User: How can an antibody grip a site where greasy strand residues and backbone hydrogen-bonding groups lie among charged helices and loops? The target is an OmpA-like domain-containing protein from Alphaproteobacteria, and the binder is an Fv.

Target: MSYMALFAAGSPQLIGDGQVKAAANAFLGKSCNGICRGEWPGQVFVMTHTDSVEASRNGMALSRMRAQSVKRMLVEMGVPEDRVVTLTFTDQKPLAKNAPAETNRRVEISFQVPRN

Starting Fv: VH: QVQLVQSGGGVVQPRRSLRLSCAASGFTFIDYVMHWVRQAPGKGLEWVAVISQDGSLKYYADSVKGRFTVSRDNSKNTLYLQMNSLRAEDTSVYYCARLVLYYDPEKGNYGVLLTWGQGTLVTVSS VL: QPVLTQPPSASGSPGQRVTISCSGSSSNIGSHTVNWYQQLPGTAPKLLIYSNDDRPSGVPDRFSGSKSGTSASLAISGLQSEDEAVYYCAASDSIPFLRVVFGGGTKLTVL

Computed backbone of the complex, before any changes:
Amino acid sequence: MSYMALFAAGSPQLIGDGQVKAAANAFLGKSCNGICRGEWPGQVFVMTHTDSVEASRNGMALSRMRAQSVKRMLVEMGVPEDRVVTLTFTDQKPLAKNAPAETNRRVEISFQVPRN
Amino acid sequence: QVQLVQSGGGVVQPRRSLRLSCAASGFTFIDYVMHWVRQAPGKGLEWVAVISQDGSLKYYADSVKGRFTVSRDNSKNTLYLQMNSLRAEDTSVYYCARLVLYYDPEKGNYGVLLTWGQGTLVTVSS
Amino acid sequence: QPVLTQPPSASGSPGQRVTISCSGSSSNIGSHTVNWYQQLPGTAPKLLIYSNDDRPSGVPDRFSGSKSGTSASLAISGLQSEDEAVYYCAASDSIPFLRVVFGGGTKLTVL
């Protein structure tokens, strides 16, 4: 299961929280049309990114703040805190001299479907 | 300059314990996922453990589960591996390594073991 | 038991081209990018190729990588004596990007 939401420029504030709420409900088995009920897996991965301007100014600090903001929202909706794993990403390639690829201001939320 | 400096290895008897340390410098330690990888003498690389940036996630190879614990102290920029109930087959050079998580529009999300420590030898011998 | 399969050895004469194969499964190479590491005798591994086919700064362009399906390949053209090393492929496996699996390593001999 994979969900995606966007952030305001230079901010940990989500533009819209509908996908984050959908992820929480799916994880908790509230909206999976019965397929995911009561058997959803152990961990939710919250993966955050920045655009290239944000990366050059704040490095990964903004990405960490975004991850914590989404984590707090999931926990407030009832997802156990110890089941939420945050991961922060960079748009700068290792050791390469290439210009950074443009990166979206976004979060990706994923977890495994129990039966598969 | 980016560096991982390891310490804590040595010769130890079976069923005893040892703690390895990996001190980071030249980069913001909390930004990176950290790994332990080992190499038995004359053998290939074997992944051992991973710890996420804030320590919220830890995974282990089946061969060490229940015996080894990975941890990190982000205030000291140091990664640890606590090795309990040591066995002869744990004899290896142990490397710490920095995983960098990247995004590329064409290839998606991926990780790279970018920086490796110098390695420390652990010999488990009766 | 390495998760990814590599030939245990490879060889070539100076100036020749050698390829090293790496075979995995849908949970690793099939779903994730492949990195290659070079290990010179008595040293720690060093990143050689990342993201299937990208070279870090300082790696000569005679090293190249590719990926197709659940398999990957490292090519070394214009072999030089200093290329004598063990080469490992690696990929993430299953859970997002955090578990790394290695090939068994290929010992390259320059004749």

Expert: It has to cover the nonpolar surface while finding partners for the polar groups it buries. Every structure and outcome here is a prediction, with no measured affinity behind it. Numbering is sequential along each chain and follows no antibody scheme.

User: What happens with D to S at position 54 of VH?

Expert: This CDR-H2 aspartate hydrogen-bonds to target T86. With serine, predicted binding is much weaker, and no reliable pose emerges. Serine can also hydrogen-bond, so the missing charge or reach probably matters.

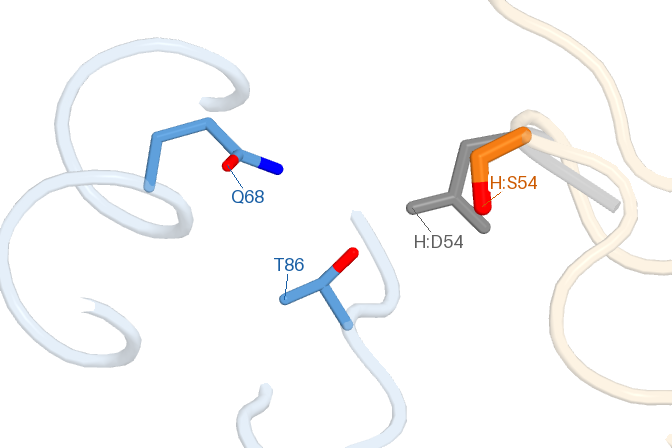
VH D to S at position 54 is overlaid on the earlier pose, with the old side chain gray, the new one orange, and target Q68 and T86 blue. Throughout, dashed lines are the polar contacts of just the one model drawn; the discussion ignores those that don't recur across predictions.

User: And S to G at position 56 of VH?

Expert: The serine, also in CDR-H2, only grazes target V84, V85 and T86. The mutation is predicted to be harmless, without a gain, so the starting design remains the current lead. Glycine makes no lasting contact, suggesting that the serine contributes little.

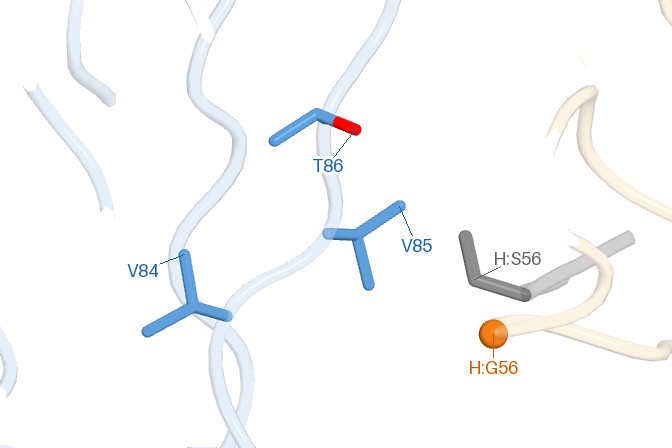
VH S to G at position 56 appears beside target V84, V85 and T86.

User: What about D to W at position 31 of VH?

Expert: This CDR-H1 aspartate rests against target M60 and forms a salt bridge with R64, both in a helix. Predicted affinity decreases sharply. The variant cannot be placed with confidence, and either lost charge or added bulk could be responsible.

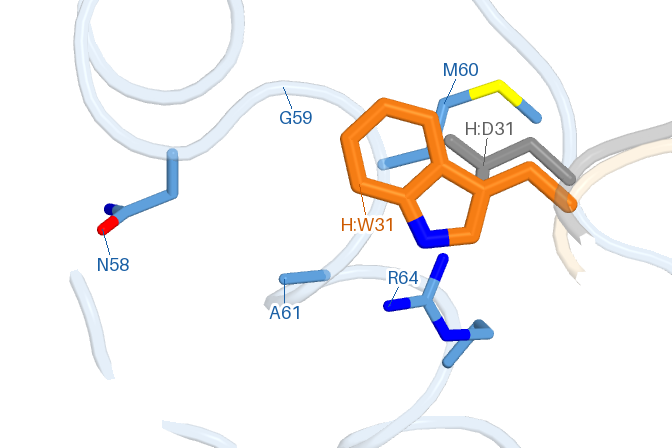
VH D to W at position 31 is overlaid on the earlier pose near target M60, A61 and R64.

User: And D to G at that position?

Expert: The same contacts with target M60 and R64 are at stake. Glycine is computed to be highly unfavorable, again leaving the pose uncertain. Since it adds no bulk, losing the carboxylate is the likelier common cause.

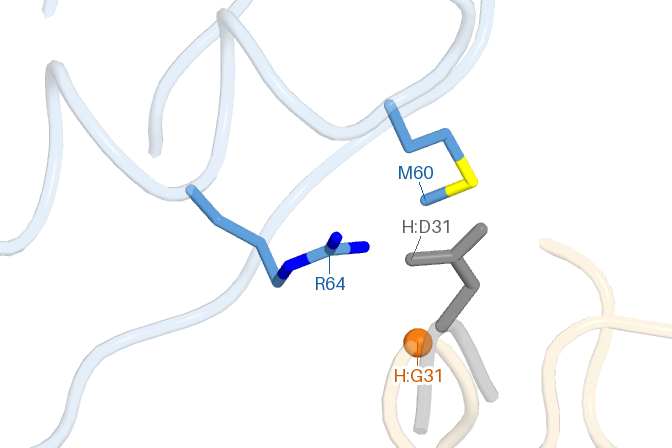
VH D to G at position 31 is overlaid on the earlier pose near target M60 and R64.

User: How does L to F at position 101 of VH fare with S to V at position 57 of VL?

Expert: VH L101, in CDR-H3, lies against target L87 and F89 and pairs its backbone with that of T90. VL S57, in CDR-L2, makes a backbone hydrogen bond with target L95. The modelled interaction gets far weaker, with no dependable pose. Phenylalanine may crowd the strand surface, but neither mutation is tested alone.

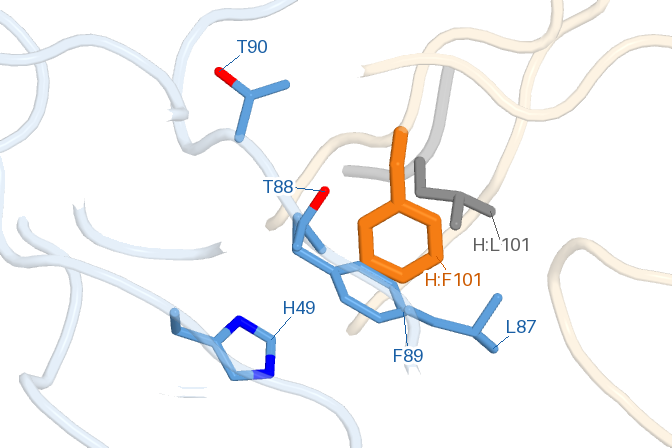
VH L to F at position 101 is overlaid on the earlier pose near target L87, F89 and T90.

User: What about L to D at position 101 with Y to K at position 103, both in VH?

Expert: The leucine covers target L87 and F89, the tyrosine meets target H49 and R106, and both bond to T90 backbone to backbone. The pair is predicted to be very harmful, and no convincing complex forms. Aspartate on a greasy patch and lysine beside an arginine could each be costly, though their effects cannot be separated.

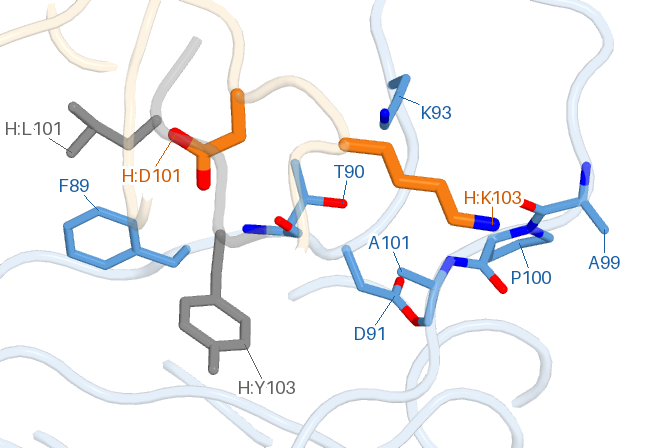
VH L to D at position 101 and Y to K at position 103 are overlaid on the earlier pose near target F89, T90 and D91.

User: And Y to I at position 102 of VH, with Y to L at position 50 of VL?

Expert: VH Y102 touches target T90 and K93, and the framework residue VL Y50 also leans on that lysine. Predicted binding is far weaker, with the pose unresolved. Losing both rings around the lysine may remove useful packing, but either mutation could dominate.

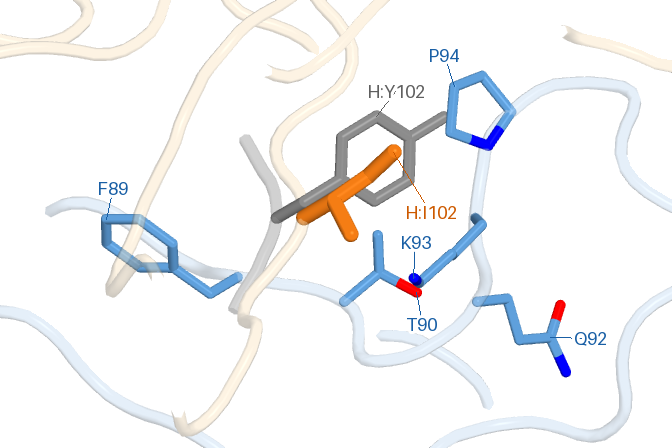
VH Y to I at position 102 is overlaid on the earlier pose near target T90, Q92 and K93.

User: What comes of S to T at position 52 and S to N at position 56, both in VH?

Expert: These CDR-H2 serines only brush the target, the first at L87 and the second along V84 to T86. Predicted affinity increases, and this variant becomes the current lead.

VH T52 nestles against target V85, while VH N56 contacts target D82 and hydrogen-bonds to the V84 backbone. The extra methyl and longer amide plausibly fill loose spots, though their shares are unknown. Elsewhere, the VH D31 backbone gains a bond to target T88, and VL S57 settles against target L95. VH Q53 loses its bond to the target T88 backbone, and VH Y59 its bond to target Q43.

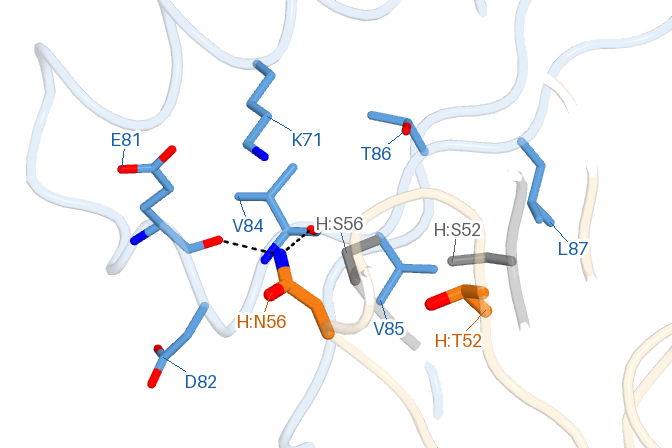
VH S to T at position 52 and S to N at position 56 appear with target D82, V84, V85 and L87.

User: How about Y to G at position 32 of VH?

Expert: In the current lead, this CDR-H1 ring sits against target M60. The mutation is computed to be unfavorable. Glycine has no stable contact, and the hydrogen bond from the VH D31 backbone to target T88 disappears, although VH Q53 regains its lost bond. The ring probably both covers the methionine and steadies its own loop.

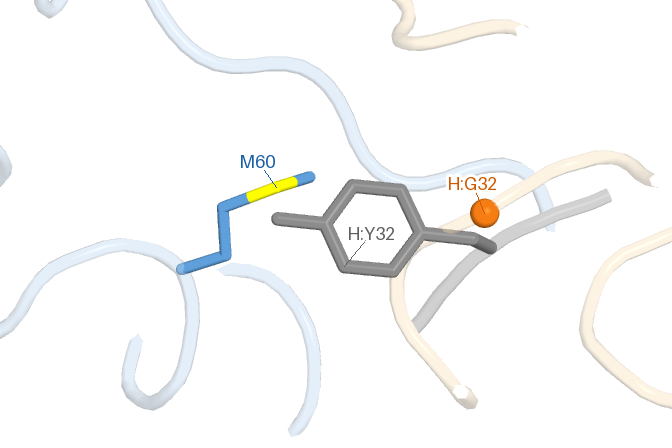
VH Y to G at position 32 appears beside target M60.

User: And D to A at position 31 of VH?

Expert: The aspartate now has that backbone bond to target T88, besides its M60 contact and R64 salt bridge. Predicted affinity decreases greatly, and no trustworthy pose remains. With alanine faring like tryptophan and glycine, charge pairing looks more important than size.

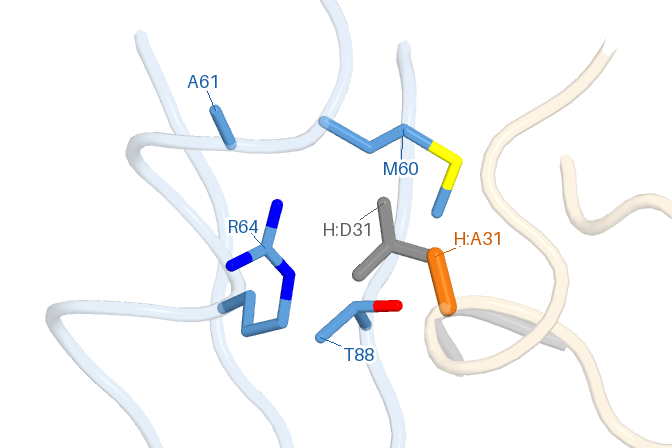
VH D to A at position 31 is overlaid on the earlier pose near target M60, R64 and T88.

User: What does D to E at position 54 of VH do?

Expert: In the current lead, this aspartate forms a salt bridge with target K71. The modelled interaction gets stronger, and the mutation is carried forward. Glutamate keeps the bridge and adds hydrogen bonds to target Q68 and T86. VH Q53 and N56 also gain bonds to the target backbone, at T88 and D82 respectively. An extra methylene apparently lets the same charge reach more partners.

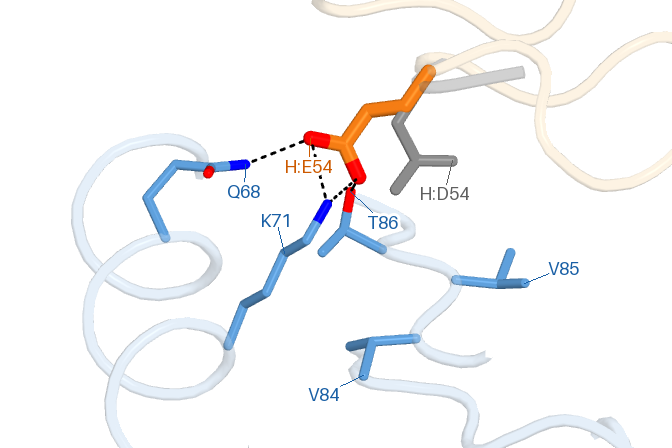
VH D to E at position 54 appears with target Q68, K71 and T86.

User: And Y to N at position 102 of VH?

Expert: The tyrosine lies along the target loop at T90, Q92, K93 and P94. The mutation is predicted to be helpful and joins the current lead.

Asparagine hydrogen-bonds to the target L95 backbone, VH V100 meets that leucine, and VH Y32 bonds to target Q92. A smaller polar residue may let the loops fit together differently. That seems to outweigh VH K107 approaching the like-charged target K97, and the loss of bonds from VH E54 to target T86 and from the VH Y103 backbone to target T90.

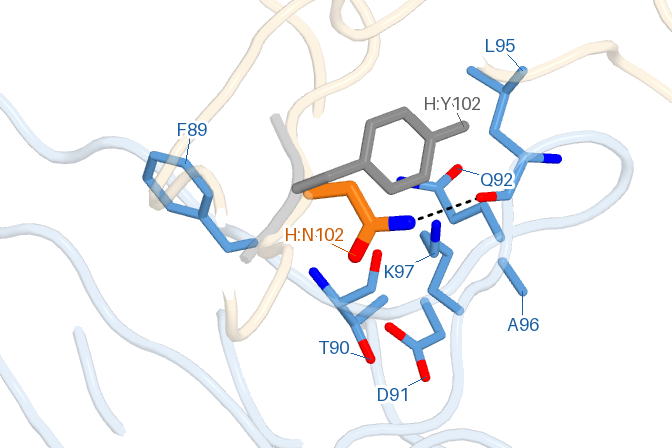
VH Y to N at position 102 appears with target T90, Q92 and L95.

User: What about L to Y at position 57 of VH, with Y to M at position 50 of VL?

Expert: VH L57 covers target Q43, F45 and V85, while VL Y50 touches target L95 and bonds to its backbone. Predicted binding is weaker, so neither mutation is kept. The new tyrosine retains the leucine's partners. Methionine still touches target L95 but lacks the hydrogen bond, and VH D31 loses packing against target R64. The missing bond is a plausible cause, though the pairing prevents firm attribution.

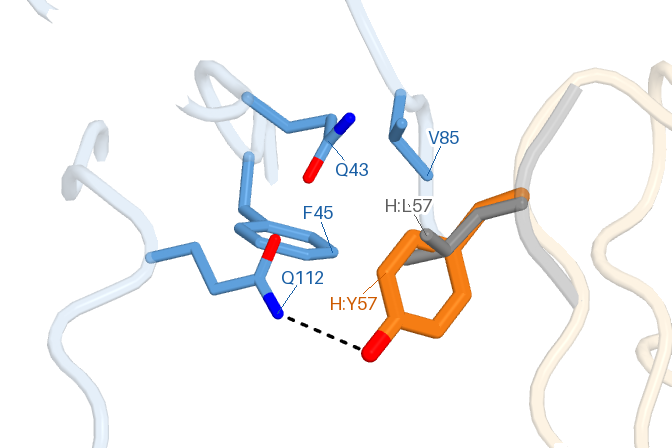
VH L to Y at position 57 appears with target Q43, F45 and V85.

User: And N to D at position 56 of VH?

Expert: The asparagine hydrogen-bonds to the target backbone at D82 and V84. Aspartate is computed to be strongly unfavorable. It forms a salt bridge with target K71, touches V85 and bonds to T86, while VH N102 and VL L98 gain packing. However, VH D31 loses its packing on target R64 and its bond to T88, and VH Y32 loses its bond to target Q92.

These contacts do not readily explain so large a drop. Possibly the position suffers from a side chain that cannot donate to backbone carbonyls and brings negative charge near target D82 and VH E54.

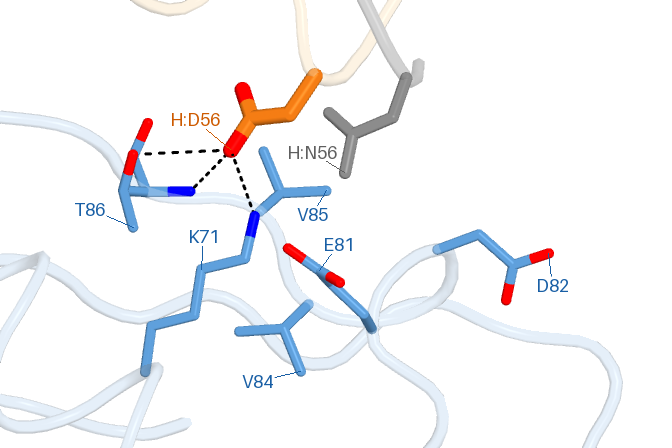
VH N to D at position 56 appears with target K71, D82, V84 and T86.

User: Which design comes out best, and what does this target want?

Expert: The best carries four VH mutations: S to T at position 52, D to E at position 54, S to N at position 56 and Y to N at position 102. Its predicted binding is much stronger than the starting design's, and its interface is modelled with confidence.

Final Fv: VH: QVQLVQSGGGVVQPRRSLRLSCAASGFTFIDYVMHWVRQAPGKGLEWVAVITQEGNLKYYADSVKGRFTVSRDNSKNTLYLQMNSLRAEDTSVYYCARLVLNYDPEKGNYGVLLTWGQGTLVTVSS VL: QPVLTQPPSASGSPGQRVTISCSGSSSNIGSHTVNWYQQLPGTAPKLLIYSNDDRPSGVPDRFSGSKSGTSASLAISGLQSEDEAVYYCAASDSIPFLRVVFGGGTKLTVL

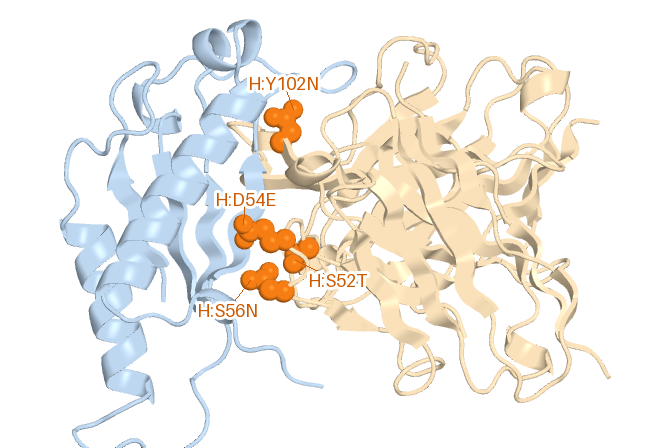
The final complex shows the target in pale blue and the binder in pale orange, with side chains that differ from the start as orange spheres.

The predictions favor acids facing the target's basic helical residues: aspartate at VH 31 for R64, and glutamate at VH 54 for K71 and nearby Q68. They favor neutral amides facing target backbone, at VH 56 for D82 and V84 and at VH 102 for L95. Threonine at VH 52 accompanies the first of these, and tyrosine at VH 32 covers target M60.

On the less certain evidence of paired mutations, they also favor keeping leucines at VH 57 and 101 over the hydrophobic strands, and tyrosines at VH 103 and VL 50. They argue against removing either acid, stripping the ring from VH 32, or putting aspartate at VH 56, even though it offers a new salt bridge.